Student: The target is the eukaryotic pre-rRNA-processing protein PNO1: MKLYTPLVENMKLQVRMNLKAKCVELRNSEETADSGAVQKGADFIKAYALGFEIQDAIALLRLDDLYLDSFETKDIKTLHGDNLSRAIGRIVGKEGKTKFTIENTSRTRIVVADTKIHIMGSFQNIKIARDALISLIMGASPGKVYSKLRTISSRMKERF

The starting minibinder is: EEEEEEEEERELMREFFREFYIRRSKNNGGGSSVTEEELDELAVELKLEMLEANREWNEGDASSYLSPSKFKDKKKVIRVNLENGEEEEVEEEE

Backbone model:
Amino acid sequence: MKLYTPLVENMKLQVRMNLKAKCVELRNSEETADSGAVQKGADFIKAYALGFEIQDAIALLRLDDLYLDSFETKDIKTLHGDNLSRAIGRIVGKEGKTKFTIENTSRTRIVVADTKIHIMGSFQNIKIARDALISLIMGASPGKVYSKLRTISSRMKERF
Amino acid sequence: EEEEEEEEERELMREFFREFYIRRSKNNGGGSSVTEEELDELAVELKLEMLEANREWNEGDASSYLSPSKFKDKKKVIRVNLENGEEEEVEEEE
């Protein structure tokens, strides 16, 4: 899937690469109708730069209630060397299943990029996912985290 | 000299996107190596898309110049860093 096509054709933005700054630049064109289009386009590019797939990031162009949140694992717990690698491994899980379970239960998308973690979703869903990830970093077992996630997710569905 | 600068810029762009895709391939606990051919194909695709977008941007600047009666307002430009996702709002200068 092409990166710039949704921005140019759907949002009617002008986009360019500033190679020396290593940045993508966005601005309105005469055809841009949405007053928030430049900011939505910037959020889309940011999500891609952080590591989200284009198919997931496109939602930022279409929905107003999606956000990005990022944190460093070291801001939660000081980890070095093998301990850091083990924390990352706990978050992803065997064949990515831990990360996948958190994404589905919290209705978010998560990218683990080296020591940084990025979450895309609604404000409330991001909080649910972030709390689960923090628990894993602090050493909680996956089973305990999943049990808590299922409980929180079930209560959210009953309220709606 | 200008031709040499354009070729140097194209090579820098190719190398930047190769490094960008290598970094992405390691996300989410991934460790797969990407072949040189796969990197070249991905970098070329994004390079072509970006060159077209840059040309359209430059045509927009030319159109603004040819229609001077309405260009006291500066356009809002948002700049997004591809290495870390940080954004910055800037104003265009004439």

Tutor: All structures and binding changes here are computed predictions, not measurements.

Student: The first step is Leu82→Ala. This binder loop leucine rests against target Met17 and Val24. How does predicted affinity change?

Tutor: It falls sharply. Alanine keeps the backbone hydrogen bond to target Lys22 but loses both hydrophobic contacts, probably leaving a gap. The parent sequence stays, since only improvements are carried forward.

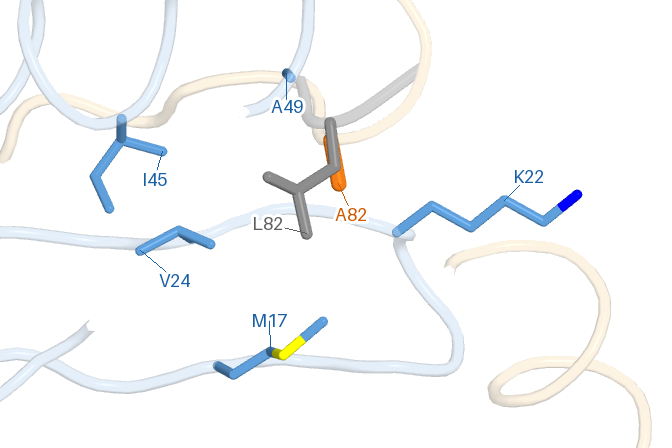
Leu82→Ala beside target Met17, Lys22 and Val24, with the old side chain gray, the new one orange and target residues blue. Dashes in these pictures mark polar contacts in a single prediction; a bond that most other predictions lack is treated as absent in the text.

Student: Binder Tyr21, in the first helix, grazes target Tyr48. Weaker or stronger with Tyr21→Trp?

Tutor: Neither, by prediction. Tryptophan hydrogen-bonds to that tyrosine, but the bond and larger ring apparently add little.

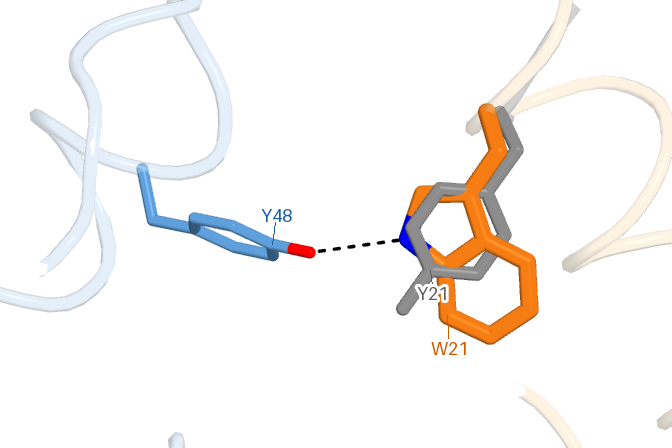
Tyr21→Trp beside target Tyr48.

Student: Binder loop residue Asn28 touches target Lys99 and hydrogen-bonds to the backbone of target Val112. Would Asn28→Gln be an upgrade?

Tutor: No, a predicted downgrade. Glutamine trades those contacts for a hydrogen bond to target Glu53, which seems a poorer anchor for the loop.

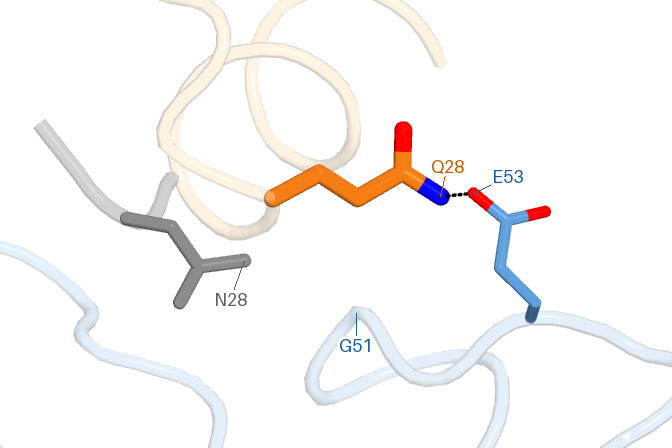
Asn28→Gln near target Gly51 and Glu53, with the old binder laid onto the new pose.

Student: Next, Asn28→Ile/Ile78→His changes that asparagine and a strand residue lying against target Val38, Gln39 and Ala42. Is this variant a stronger binder?

Tutor: No, it should bind about as well. Binder Ile28 keeps target Lys99 and the backbone pairing with Val112, and adds Val92. Binder His78 still pairs with target Leu26 but loses Gln39. The mutations may be individually neutral or may cancel.

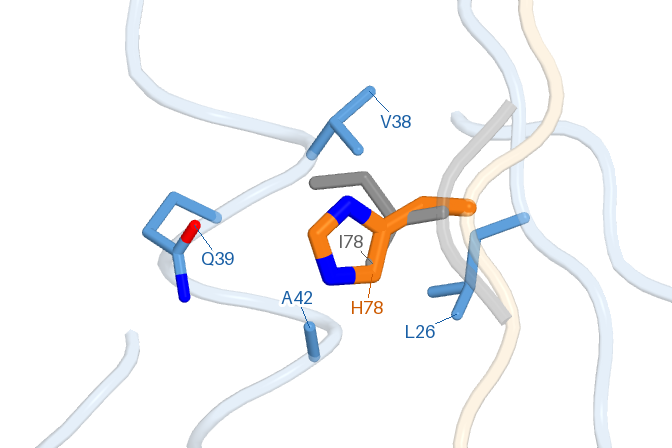
Ile78→His among target Leu26, Val38, Gln39 and Ala42.

Student: Binder Asn81, on the first strand, touches target Cys23. What does Asn81→Gln do to predicted affinity?

Tutor: It holds steady. Glutamine exchanges that contact for a hydrogen bond to the backbone of target Ala21, apparently an even trade.

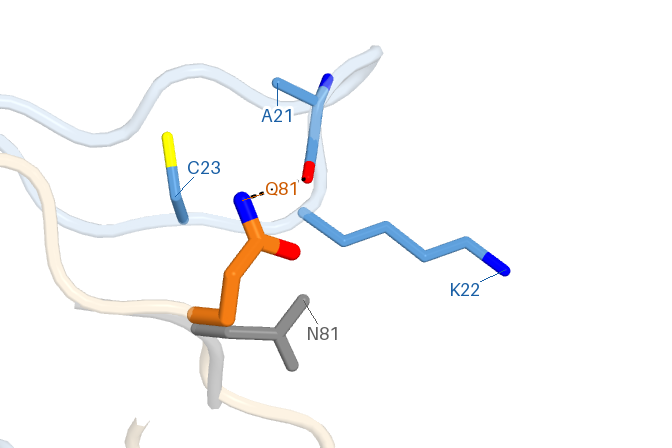
Asn81→Gln near target Ala21, Lys22 and Cys23.

Student: Binder Glu49, in the second helix, hydrogen-bonds to the backbone of target Leu3, Tyr4 and Thr5. Weaker or stronger with Glu49→Arg?

Tutor: Much weaker in the prediction, and the binder cannot be placed reliably. A carboxylate accepts hydrogen bonds from backbone amides, a job arginine's side chain presumably cannot take over.

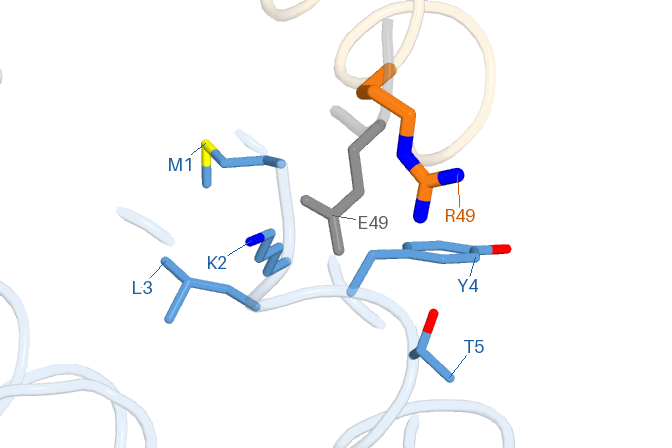
Glu49→Arg beside target Met1 through Thr5.

Student: Suppose someone swaps in Val77→Ala, trimming a strand residue that leans on target Arg27. Is that an upgrade?

Tutor: Yes, a predicted upgrade, and it joins the parent sequence. Alanine hardly reaches the target, but new contacts form between binder Tyr21, Ala53 and Glu87 and target Tyr48, Val15 and Ala42, respectively. Less bulk may let the binder settle better, although its Glu92 loses a salt bridge to target Arg27.

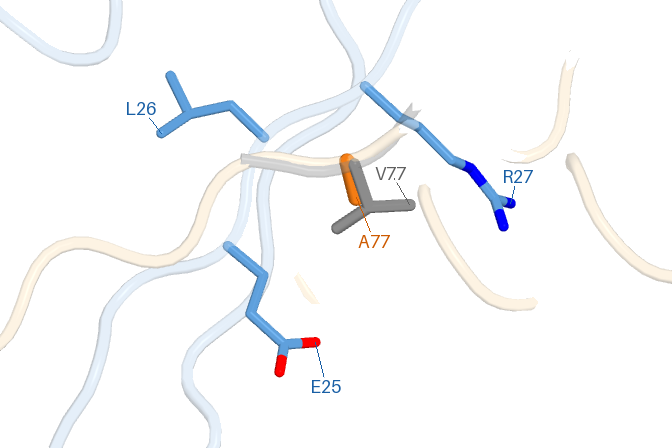
Val77→Ala beside target Glu25, Leu26 and Arg27.

Student: Binder Ala53, in the second helix, now sits against target Val15. Is the Ala53→Gly variant stronger?

Tutor: No, it is predicted to be far weaker. Glycine only grazes that valine. Removing the methyl group probably costs both snug packing and helix stability.

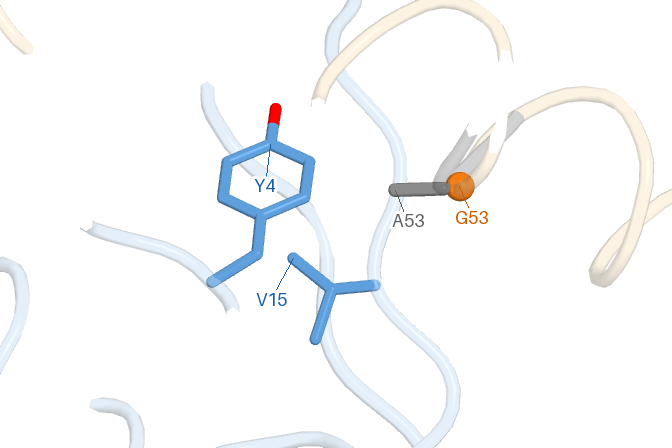
Ala53→Gly near target Tyr4 and Val15.

Student: Binder Phe17 and Leu82 both touch target Met17. Describe the change in predicted affinity with Phe17→Leu/Leu82→Phe.

Tutor: It drops steeply. Binder Leu17 contacts target Met1 instead, while binder Phe82 adds target Ile45 and Ala49 to its neighbours. Binder Met13 also leaves target Met17. Disturbed packing there may outweigh the additions, but neither mutation can be blamed alone.

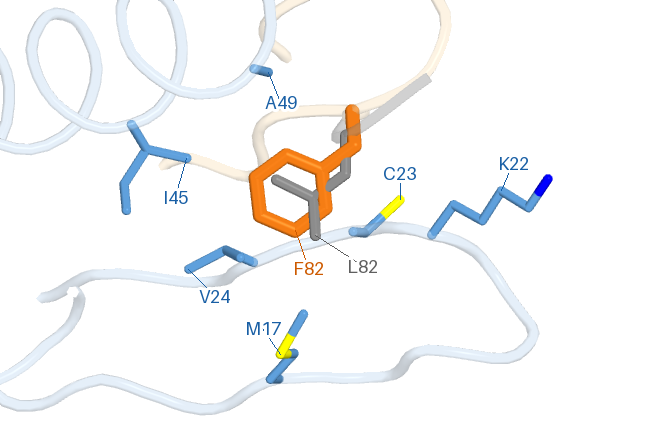
Leu82→Phe among target Met17, Val24, Ile45 and Ala49.

Student: Binder Arg24, in the first helix, forms a salt bridge with target Glu53 and hydrogen-bonds to the target backbone at Tyr48 and Phe52. Weaker or stronger with Arg24→Trp?

Tutor: Far weaker, as modelled. Tryptophan merely lies against the glutamate, and binder Asn28 loses its backbone pairing with target Val112. The ring seems unable to replace arginine's charge and multiple hydrogen-bond donors.

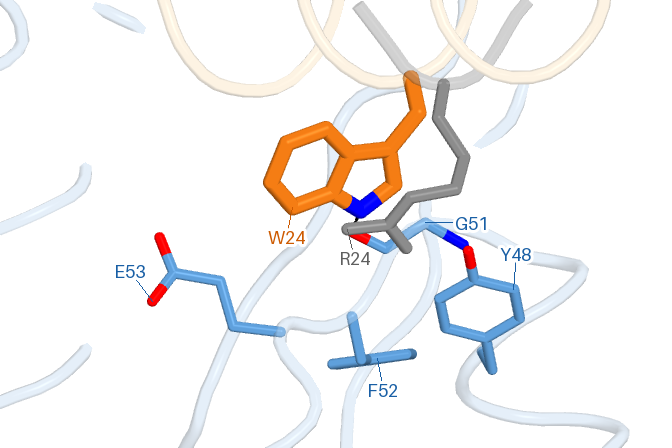
Arg24→Trp beside target Tyr48, Phe52 and Glu53.

Student: Binder Glu9 skims target Leu19, and binder Asn81 touches target Cys23. Would Glu9→Met/Asn81→Thr be an upgrade?

Tutor: No, a large predicted downgrade. Methionine settles against target Leu19, but binder Phe16 loses that contact, and threonine scarcely meets the target. Either competition for the leucine or a looser strand could be responsible.

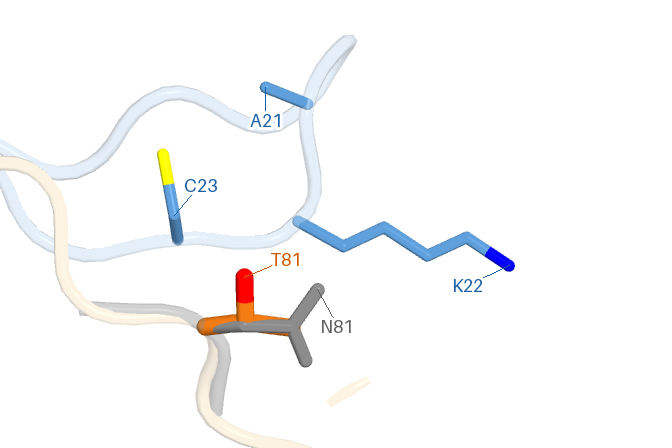
Asn81→Thr near target Ala21, Lys22 and Cys23.

Student: Glu9→Lys/Asp61→Ala changes that same glutamate and a second-helix aspartate salt-bridged to target Arg27. Is this a stronger binder?

Tutor: No, its computed binding is much weaker. Lysine still only skims target Leu19, alanine loses the bridge, and binder Met13 and Phe16 each lose a contact. The missing bridge is a plausible cause, though the charge reversal may contribute.

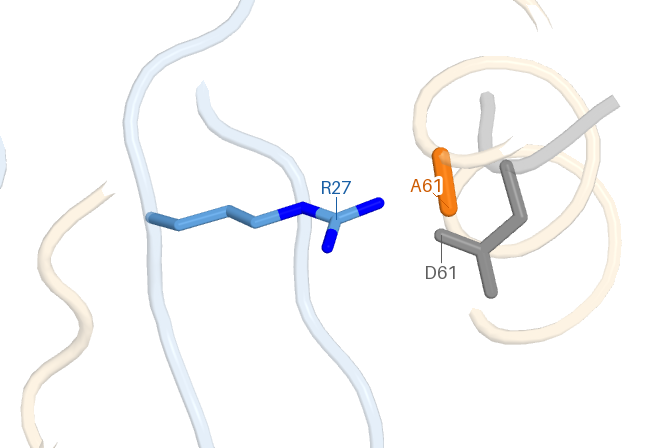
Asp61→Ala beside target Arg27.

Student: Binder Phe16 covers target Met17, Leu19 and Lys22, and binder Glu83 forms a salt bridge with that lysine. How does predicted affinity respond to Phe16→Arg/Glu83→Gln?

Tutor: It falls a long way, with no dependable bound arrangement. The pair likely puts positive charge on a greasy patch beside a lysine while removing that lysine's acidic partner.

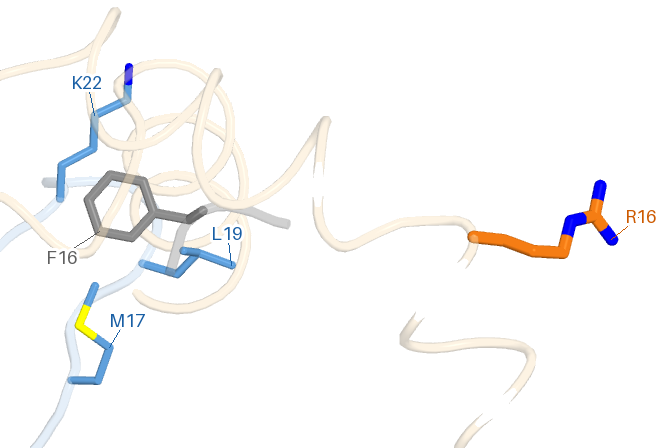
Phe16→Arg near target Met17, Leu19 and Lys22, with the variant laid onto the earlier design's pose.

Student: Binder Ile78 lies against target Val38, Gln39 and Ala42. Weaker or stronger with Ile78→Met?

Tutor: Weaker, by prediction. Methionine keeps the same partners, so the contacts don't explain it. Its greater flexibility might carry a cost.

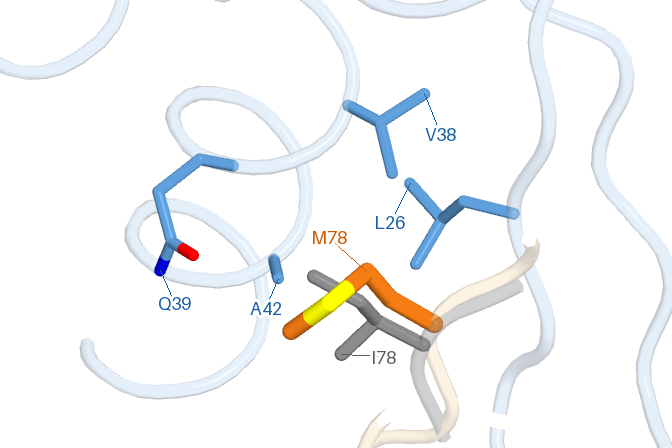
Ile78→Met among target Leu26, Val38, Gln39 and Ala42.

Student: On the binder's strands, Arg79 forms a salt bridge with target Glu25, while Glu87 hydrogen-bonds to target Gln39 and lies near target Asp43. Would Arg79→Gln/Glu87→Ile be an upgrade?

Tutor: Yes, a computed upgrade, and both mutations enter the parent sequence. Glutamine hydrogen-bonds to target Glu25. Isoleucine gives up the hydrogen bond but stays against target Ala42 and Lys46, with no negative charge facing the aspartate. Relieved repulsion is plausible, though neither mutation is tested alone.

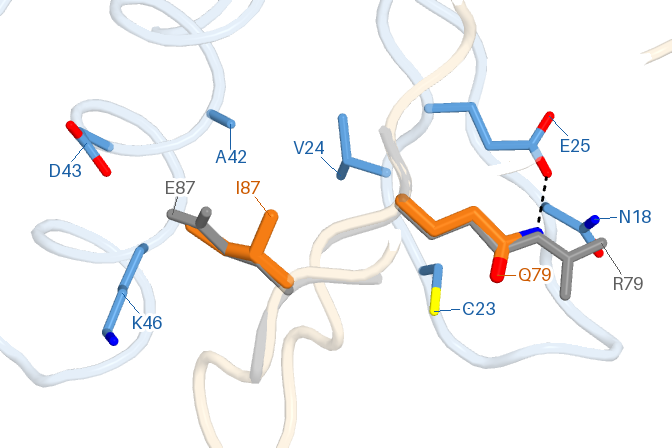
Arg79→Gln/Glu87→Ile near target Cys23, Glu25, Ala42, Asp43 and Lys46.

Student: Binder Arg24 still holds target Glu53 and the nearby backbone. Is the Arg24→Ser variant stronger?

Tutor: No, it is expected to bind far more weakly. Serine manages only a hydrogen bond to the backbone of target Gly51. As with tryptophan, binder Asn28 loses its backbone pairing, suggesting that arginine also positions the adjoining loop.

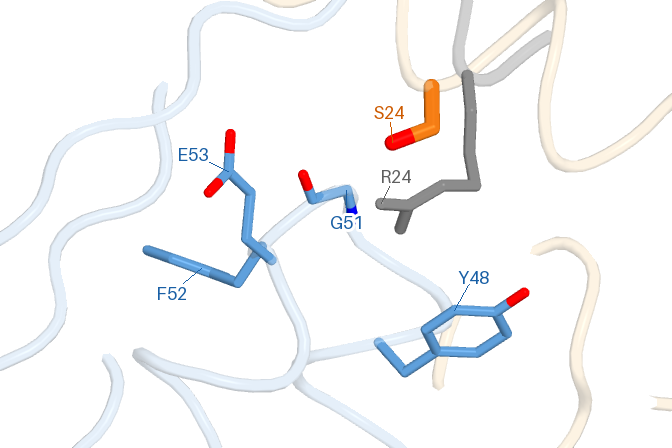
Arg24→Ser beside target Tyr48, Gly51, Phe52 and Glu53.

Student: Binder Leu82 still rests on target Met17 and Val24. Describe the change in predicted affinity with Leu82→Asn.

Tutor: It plunges, and no trustworthy placement emerges. Asparagine is close to leucine in size, so its polarity probably suits this hydrophobic spot poorly.

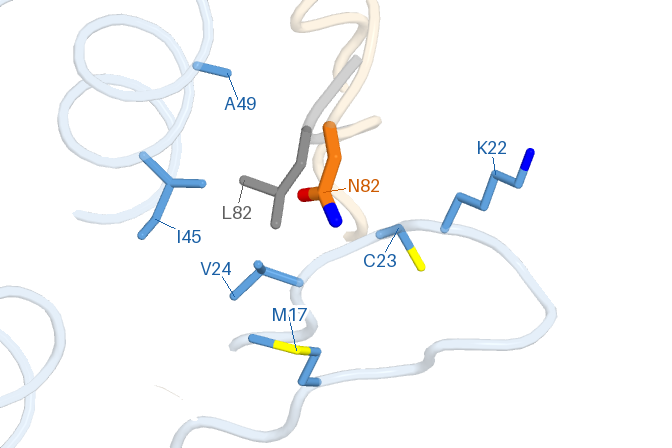
Leu82→Asn among target Met17, Val24, Ile45 and Ala49.

Student: Binder Asn28 holds target Lys99 and Val112, while binder loop residue Lys75 sits near the like-charged target Arg27. Weaker or stronger with Asn28→Gln/Lys75→Gln?

Tutor: Much weaker, as predicted. Binder Gln28 again leaves those partners, meeting target Gly51 and Glu53. Binder Gln75 removes the like-charge pairing but makes little contact, and binder Glu92 loses its bridge to target Arg27. Any relief apparently fails to offset the losses.

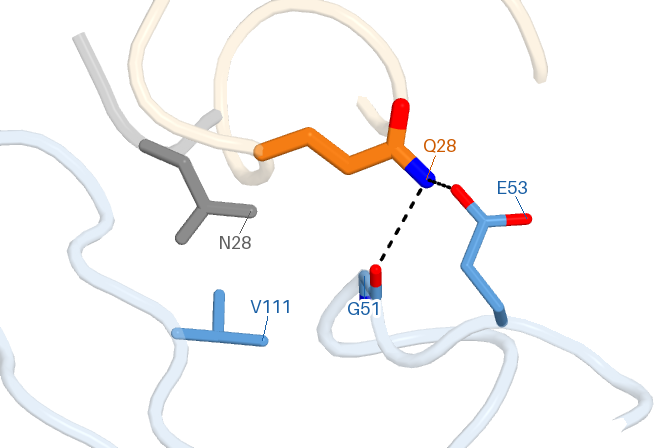
Asn28→Gln near target Gly51, Glu53 and Val111, with the old binder laid onto the new pose.

Student: Which design is best overall?

Tutor: The one carrying Val77→Ala/Arg79→Gln/Glu87→Ile, predicted to bind far better than the start, with a confidently modelled interface: EEEEEEEEERELMREFFREFYIRRSKNNGGGSSVTEEELDELAVELKLEMLEANREWNEGDASSYLSPSKFKDKKKAIQVNLENGEIEEVEEEE

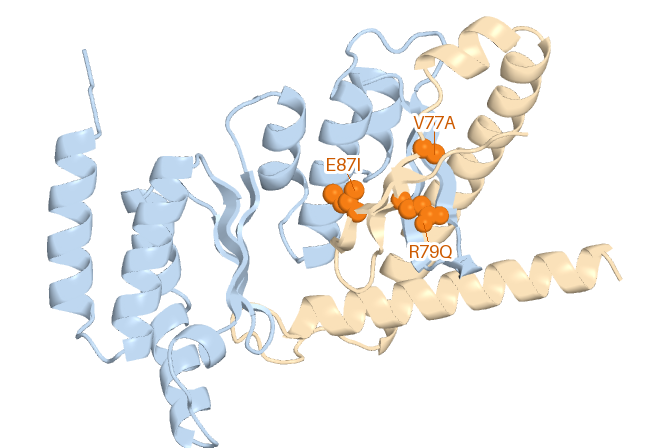
The final complex, with the target pale blue, the binder pale orange and the Val77→Ala/Arg79→Gln/Glu87→Ile side chains as orange spheres.

Student: What does this target want from a binder?

Tutor: The predictions favor backbone pairing from binder positions 78, 80 and 82 to target Leu26, Val24 and Lys22, plus hydrophobic cover around target Met17 from binder Phe16, Phe17 and Leu82. They favor binder Arg24 for its charge and hydrogen bonds, Glu49 against the target's N-terminal backbone, Ala53 for close packing, and a residue at 28 that stays paired with target Val112. Binder Trp57 also makes broad contact, though it is never varied.

Along the binder's strands, they favor small alanine at 77, isoleucine over methionine at 78, and neutral Gln79 together with hydrophobic Ile87. They argue against shrinking binder Leu82 or making it polar, swapping Arg24 for tryptophan or serine, reversing the charge at 49, glycine at 53 and glutamine at 28. Keeping the salt bridges of binder Asp61 and Glu83 also looks prudent, although that evidence comes only from paired mutations.